# Designing a minibinder against UreE

The target is the urease accessory protein UreE from Actinomycetes, or possibly one domain of it.

Target sequence: MLVEEITATLAELELADRHLERVRLPATDRTRAVQRVVTDHGTVLGLRLPRGTVLSDGDVLHADDTRVIVISSEASPVIVIRPRTMLDMGQVAHTLGNRHLPAQFETRGPDGLAEMIVPDDHTVVQHLAAQEIPHERTERVLAVPFRHAEHTH

Starting 72-residue binder: MKTLRERFMELLEEIPAELLDAKDIGEVALLMARYEKYKEEDPELAEKFEREMEKYIEKMEKKLEEWRKKNR

Predicted structure:
């Protein structure tokens, strides 16, 4: 089965009596516009999407009278970094940026500092521990994958 | 009128991850911490930190505006 475009999300469809099939992709595979994937029911699809397409959780790959096939994001291992001060946030962000590590930022409450979310990396954990920066190793379903985590070499 | 801190925090919420540069975020945060340290004891130095902070914030705001025009 060939898929050349994404035209809907699961939130936009009424599932009704149709069953749901899921394609589980890690964040690193969700930026691959051309790939072969298999659903949790064994259905094989060939993706041939426009270059630069980013697959998001809930994107509908196929829908017919009996089933809907969607992307289901896997949780990715990450480090969540929670600096206590603006100075610490600046030092951490500057250091990680100089190392060209991908990062996402989320704000926390009206008076909170931003949290940084980076790929799980042992050397980053050692750095944060040495600097006594609060952090947590966990898993998250990323709304937007780390684009810089893709290696071209 | 929004403060530079409010503008910065809004940028962190609104700017797409692909436009964020962690090094620039770090520079703004460091300048903001220095501004707070000196604003009462050396206002002229604090003003220099504030002006540099605004340059980075305006750069990021311009990038966001340009991105929105391309993605309308």
């Amino acid at each position: 089965m060939l898929v050349e475009e994404i035209t809907a999300t699961l939130a936009e469809l009424e599932l009704a009596d149709r069953h749901l099939e899921r394609v589980r992709l890690p964040a690193t595979d969700r930026t691959r516009a051309v790939q072969r994937v298999v659903t949790d029911h064994g259905t094989v699809l060939g993706l041939r999407l426009p270059r630069g397409t980013v697959l998001s959780d809930g994107d509908v790959l196929h829908a017919d009278d009996t089933r809907v096939i969607v992307i289901s994001s896997e949780a990715s291992p990450v480090i969540v970094i929670r600096p206590r001060t603006m100075l610490d946030m600046g030092q951490v962000a500057h250091t990680l940026g100089n190392r060209h590590l991908p990062a996402q930022f989320e704000t926390r409450g009206p008076d909170g500092l931003a949290e940084m979310i980076v790929p799980d990396d042992h050397t980053v954990v050692q750095h944060l521990a040495a600097q006594e920066i609060p952090h947590e190793r966990t898993e998250r379903v990323l709304a937007v994958p780390f684009r810089h985590a893709e290696h071209t070499h | 009128m929004k403060t530079l801190r409010e503008r910065f925090m809004e940028l962190l919420e609104e700017i797409p991850a692909e436009l964020l540069d962690a090094k620039d975020i770090g520079e703004v945060a460091l300048l903001m911490a220095r501004y707070e340290k000196y604003k009462e004891e050396d206002p002229e130095l604090a003003e220099k930190f504030e002006r540099e902070m605004e340059k980075y914030i305006e750069k990021m705001e311009k990038k966001l505006e340009e991105w929105r025009k391309k993605n309308r």

The target site comprises a helix spanning M86 to N98, a strand carrying Q104, F105 and T107, and nearby loop residues including P110, D111, G112 and V144. All structures and binding effects here are predicted from modelled interfaces, not measured. Each step mutates the incumbent, the best binder so far, and is compared with it.

## Step 1

Are M9→V and L12→K together favourable or unfavourable for binding?

Result: Strongly unfavourable, by prediction. In the binder's first helix, M9 grazes target T107, G112 and A114, while L12 rests against target F105. The variant has no reliable pose. A charged lysine may suit that aromatic surface poorly, but neither mutation is isolated.

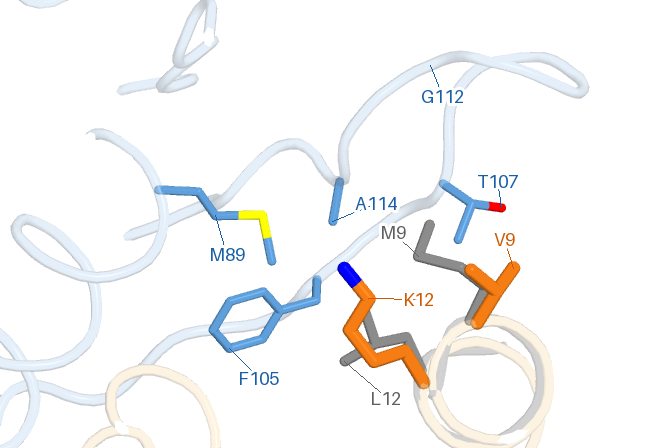
L12→K and M9→V laid onto the earlier pose near target F105, T107 and G112, with old side chains gray, new ones orange and target residues blue. Only one of the repeated predictions is pictured each time, with dashes for its possible hydrogen bonds; the description keeps to bonds found in a majority of the models.

## Step 2

How do L12→A and E13→D affect recognition of the target?

Result: Predicted recognition suffers badly. L12 contacts target F105, and its neighbour E13 hydrogen-bonds to target T107. Both replacements are shorter and may fail to reach, though no dependable pose emerges to confirm this.

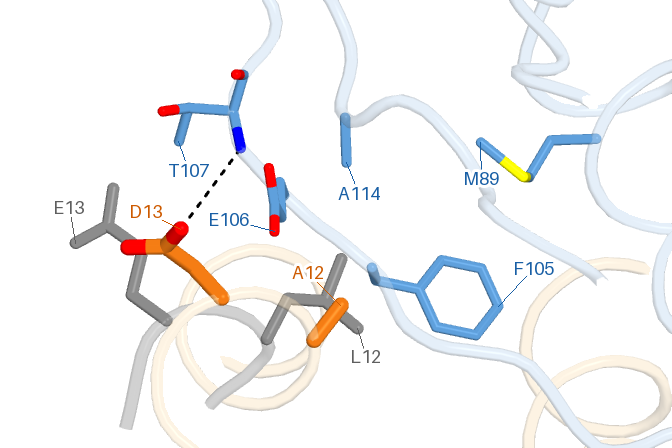
L12→A and E13→D beside target M89, F105 and T107.

## Step 3

Which direction does affinity move with M9→A?

Result: Upward, in the model, and this becomes the incumbent. Like methionine, alanine only brushes target T107 and G112, but it trades A114 for light contact with G109 and P110. Binder R5 also gains contact with target D111. A smaller side chain plausibly lets the first helix settle against this loop.

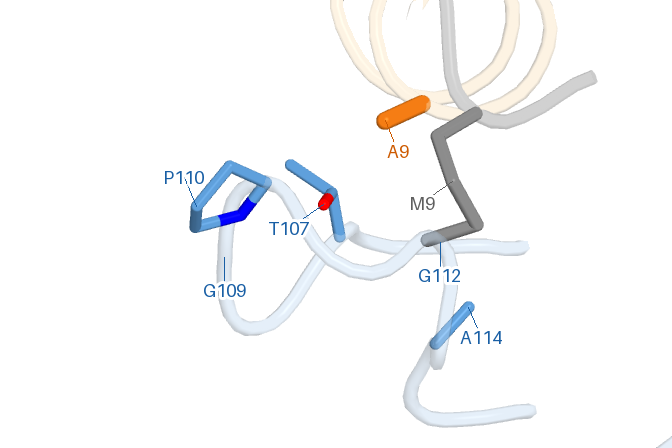
M9→A near target T107, G109, P110 and G112.

## Step 4

Does A17→F cost anything in binding?

Result: Yes, much predicted binding is lost. A17, in the loop after the binder's first helix, touches target Q104. Phenylalanine keeps that contact and adds target V144, so the contacts do not explain the loss. The ring may be too bulky here.

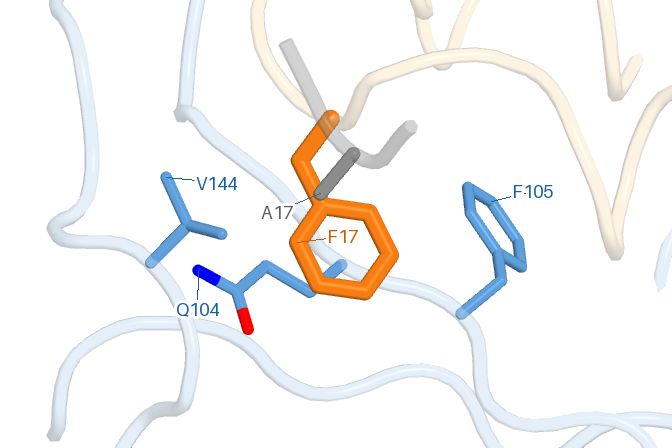
A17→F beside target Q104, F105 and V144.

## Step 5

In which direction do A9→V and L30→H shift affinity?

Result: Downward; affinity likely drops sharply, and the binder cannot be placed reliably. L30, in the binder's second helix, lies against target G90 and Q91, where a polar ring may fit poorly. Valine could also crowd the target loop that A9 skims.

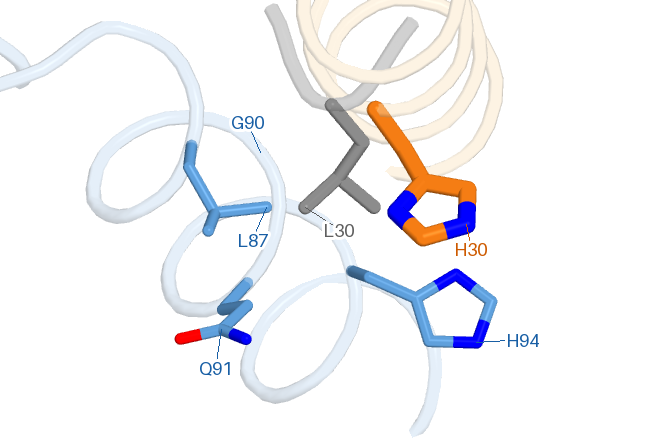
L30→H near target L87, G90, Q91 and H94.

## Step 6

Do L12→V and E18→P sacrifice binding strength?

Result: Yes, predicted strength is sacrificed. L12 lightly touches target M89, F105, T107, G112 and A114, whereas valine sits on T107 alone. In the binder's loop, E18 grazes target V144 and R147, and proline rests on R147. Binder R5, F8 and A17 lose interactions with target D111, M89 and Q104 respectively, suggesting a shifted fit.

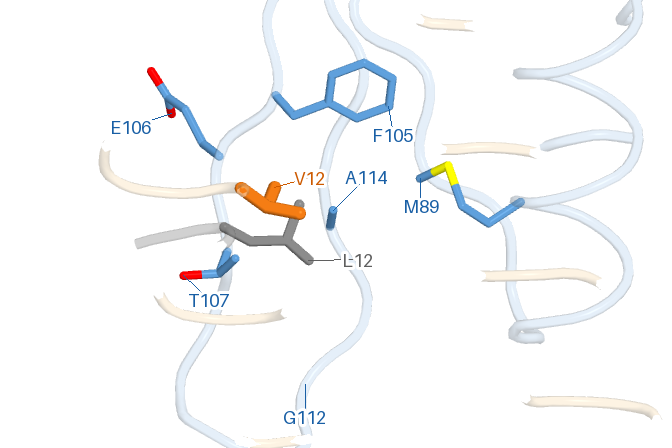
L12→V among target M89, F105, T107, G112 and A114.

## Step 7

Is the combination of E18→D, K23→F and E27→R favourable or unfavourable?

Result: Neither; it looks neutral in the model, and the incumbent stays. D18 forms a salt bridge with target R147. In the second helix, F23 lies along target H94, G97 and N98 but gives up lysine's hydrogen bond to N98. R27 loses glutamate's hydrogen bond to H94. Gains and losses may cancel.

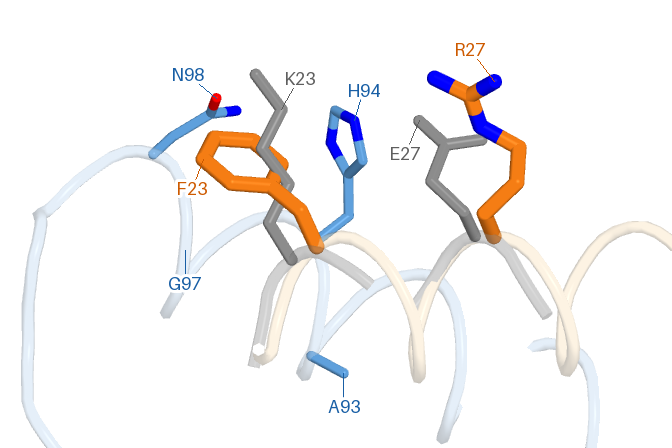
K23→F and E27→R near target H94, G97 and N98.

## Step 8

What do A17→P and L20→Q do to recognition?

Result: Predicted recognition improves, and both loop mutations carry forward. P17 keeps alanine's contact with target Q104 and adds V144. Q20 lies against target F105 as leucine does, while also hydrogen-bonding to its backbone. Proline may stiffen the loop while glutamine anchors it, but their contributions cannot be separated.

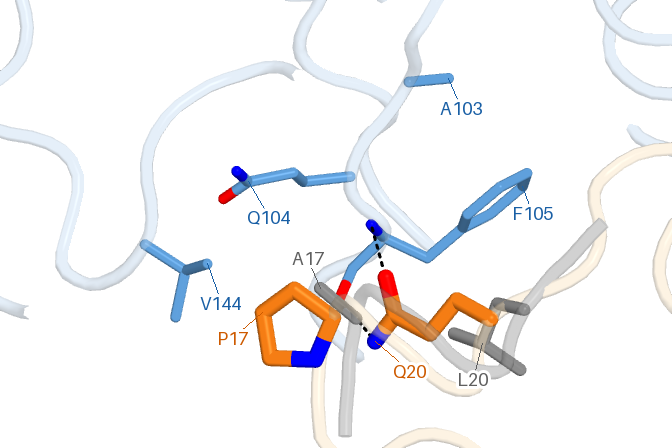
A17→P and L20→Q beside target Q104, F105 and V144.

## Step 9

Which way does affinity move with L12→V alone?

Result: Steeply downward, by prediction. Leucine now contacts target G112, whereas valine meets T107 and L113. Binder R5, F8 and A9 lose their contacts with target D111, M89 and P110 respectively. The shorter, branched side chain seems to unseat the first helix, consistent with step 6.

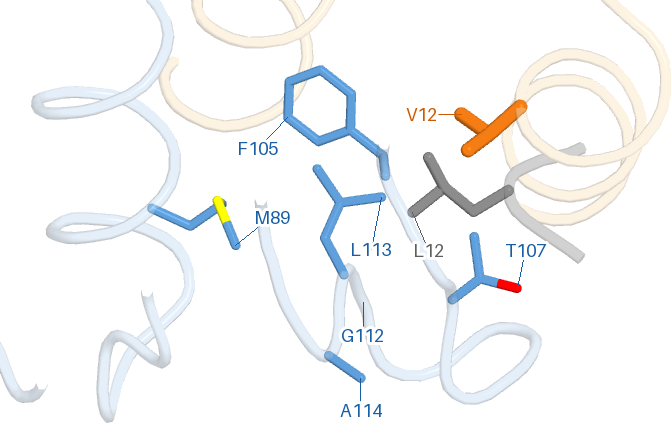
L12→V near target T107, G112 and L113.

## Step 10

Do L11→V, A33→V and R34→K cost any binding?

Result: No, the design gains predicted binding, and all three join the incumbent. In the second helix, V33 extends alanine's contact with target L87 to M86, a natural hydrophobic match. Positions 11 and 34 make no lasting target contact before or after. Binder F8 gains target G112, and L12 takes over from E13 in nestling against target T107. V33 is a plausible contributor but is not tested alone.

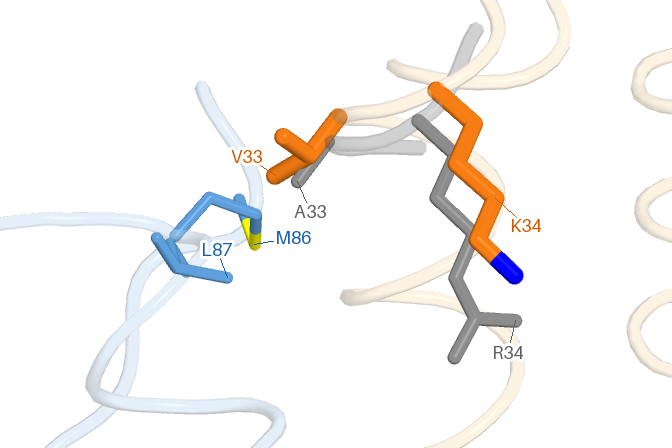
A33→V and R34→K near target M86 and L87.

## Step 11

Predict how R5→F and Q20→R shift affinity.

Result: Downward; affinity likely falls a long way, and no trustworthy pose remains. Binder R5 and Q20 hydrogen-bond to the target backbone at D111 and F105 respectively. Phenylalanine's side chain cannot make the first bond, and arginine may be too long for the second.

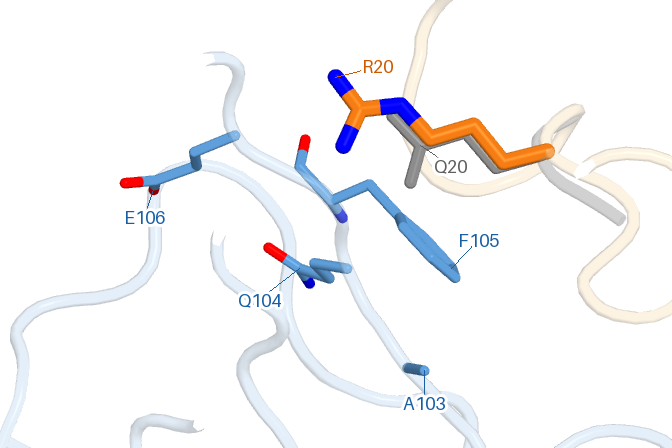
Q20→R laid onto the earlier pose near target A103, Q104 and F105.

## Step 12

Is binding strength sacrificed with I25→L and L30→R?

Result: Yes, heavily, according to the model, which finds no convincing pose. In the second helix, I25 contacts target F105, and L30 covers target G90 and H94. Glycine's exposed surface probably suits a nonpolar partner better than charged arginine, though I25→L may also contribute.

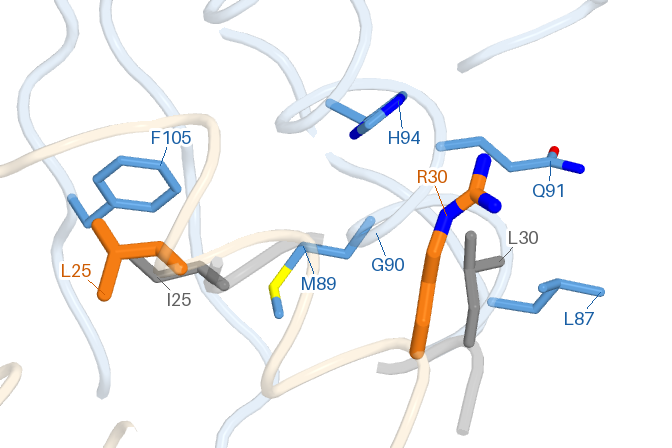
L30→R and I25→L near target G90, H94 and F105.

## Step 13

State whether F8→D with E13→D is favourable or unfavourable.

Result: Very unfavourable, as computed. Binder F8 presses against target M89 and G112, while D8 has no stable contact. D13 only grazes target T107, without glutamate's hydrogen bond. Binder R5, A9 and L12 also lose contacts. K23 and E27 gain some on the target helix, apparently too little to offset a loosened first helix.

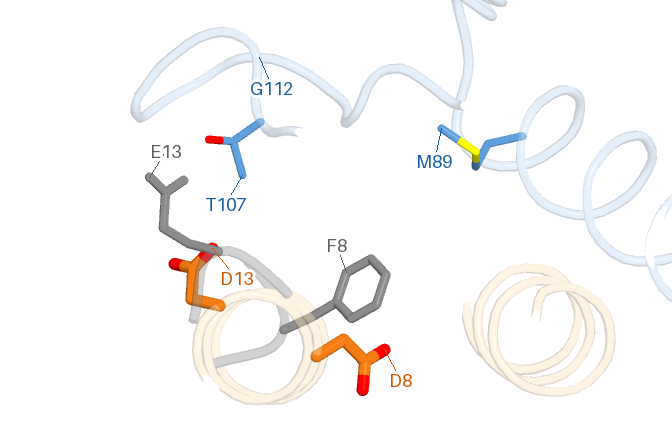
F8→D and E13→D beside target M89, T107 and G112.

## Step 14

How is recognition affected by L4→S, I15→L and M53→A?

Result: Predicted recognition looks essentially the same, so the incumbent stays. These positions lie in the binder's first helix, loop and third helix respectively. None holds a target contact before or after, which probably explains the tolerance.

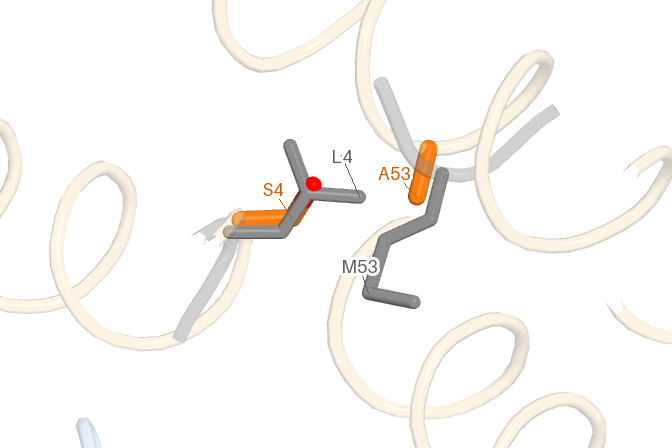
L4→S and M53→A, with no target residue close enough to draw.

## Step 15

Where does affinity move with D24→A and M53→A?

Result: Nowhere; predicted affinity stays about level, and neither is kept. D24 sits in the second helix between the contact residues K23 and I25, yet neither it nor M53 consistently touches the target. Nor do the alanines.

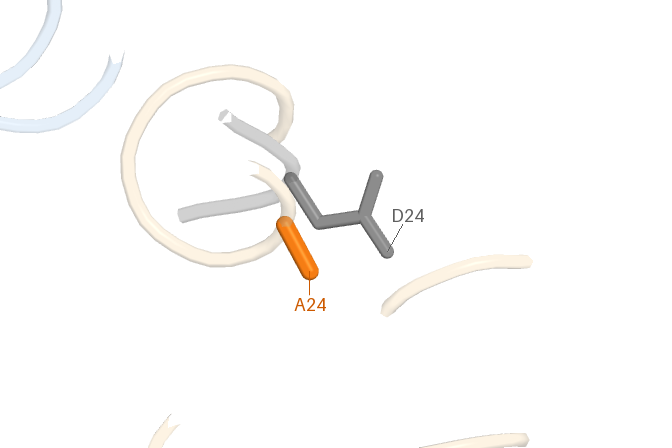
D24→A, with no target residue close enough to draw.

## Step 16

Is there a binding cost to Q20→N and I25→L?

Result: Yes, a large predicted loss. Both new residues still touch target F105, and binder E27 gains contact with target H94, but N20 lacks glutamine's backbone hydrogen bond. Asparagine is one carbon shorter and may not reach. Leucine's different branching could matter too.

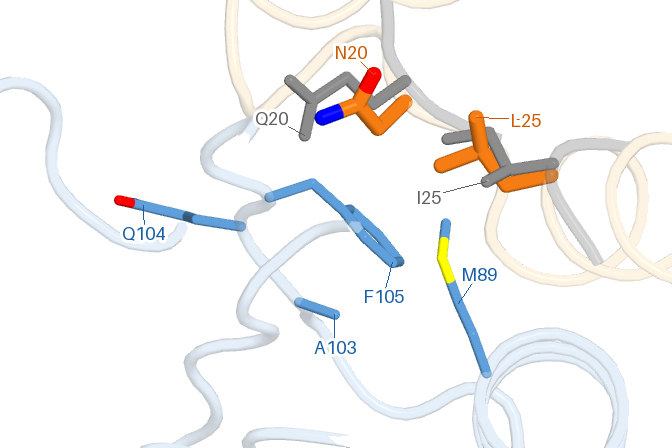
Q20→N and I25→L near target M89, Q104 and F105.

## The final design

The best design is the incumbent from step 10, carrying M9→A, L11→V, A17→P, L20→Q, A33→V and R34→K. It is predicted to bind far better than the start, with a confidently modelled interface.

Final sequence: MKTLRERFAEVLEEIPPELQDAKDIGEVALLMVKYEKYKEEDPELAEKFEREMEKYIEKMEKKLEEWRKKNR

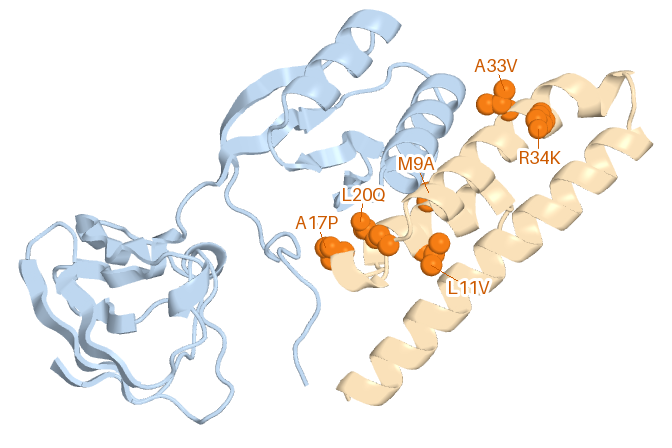
The final complex, with the target pale blue, the binder pale orange and side chains that differ from the start as orange spheres.

## What this target wants

The predictions favour a closely seated first helix, with aromatic F8 against target M89 and G112, small A9 against P110, and full-length leucine at 12 against T107. Long polar side chains at binder R5 and E13 supply hydrogen bonds to the target's D111 backbone and to T107.

In the binder's loop, the favoured pairing is compact P17 against target Q104 and V144 with Q20 bonding to the F105 backbone. The second helix offers nonpolar side chains: A22 and I25 to target F105, L30 to G90 and H94, and A29, M32 and V33 to the M86–L87 patch. Binder K23 and E27 add hydrogen bonds to target N98 and H94 but appear more replaceable.

The clearest predicted liabilities, each tested alone, are valine at binder position 12 and phenylalanine at 17. Combined mutations also argue, less directly, against valine at 9, charge at 8 or 12, polar residues at 30, shortening E13, replacing R5 or Q20, and leucine at 25. The changes tried at 4, 15, 24 and 53 make little predicted difference.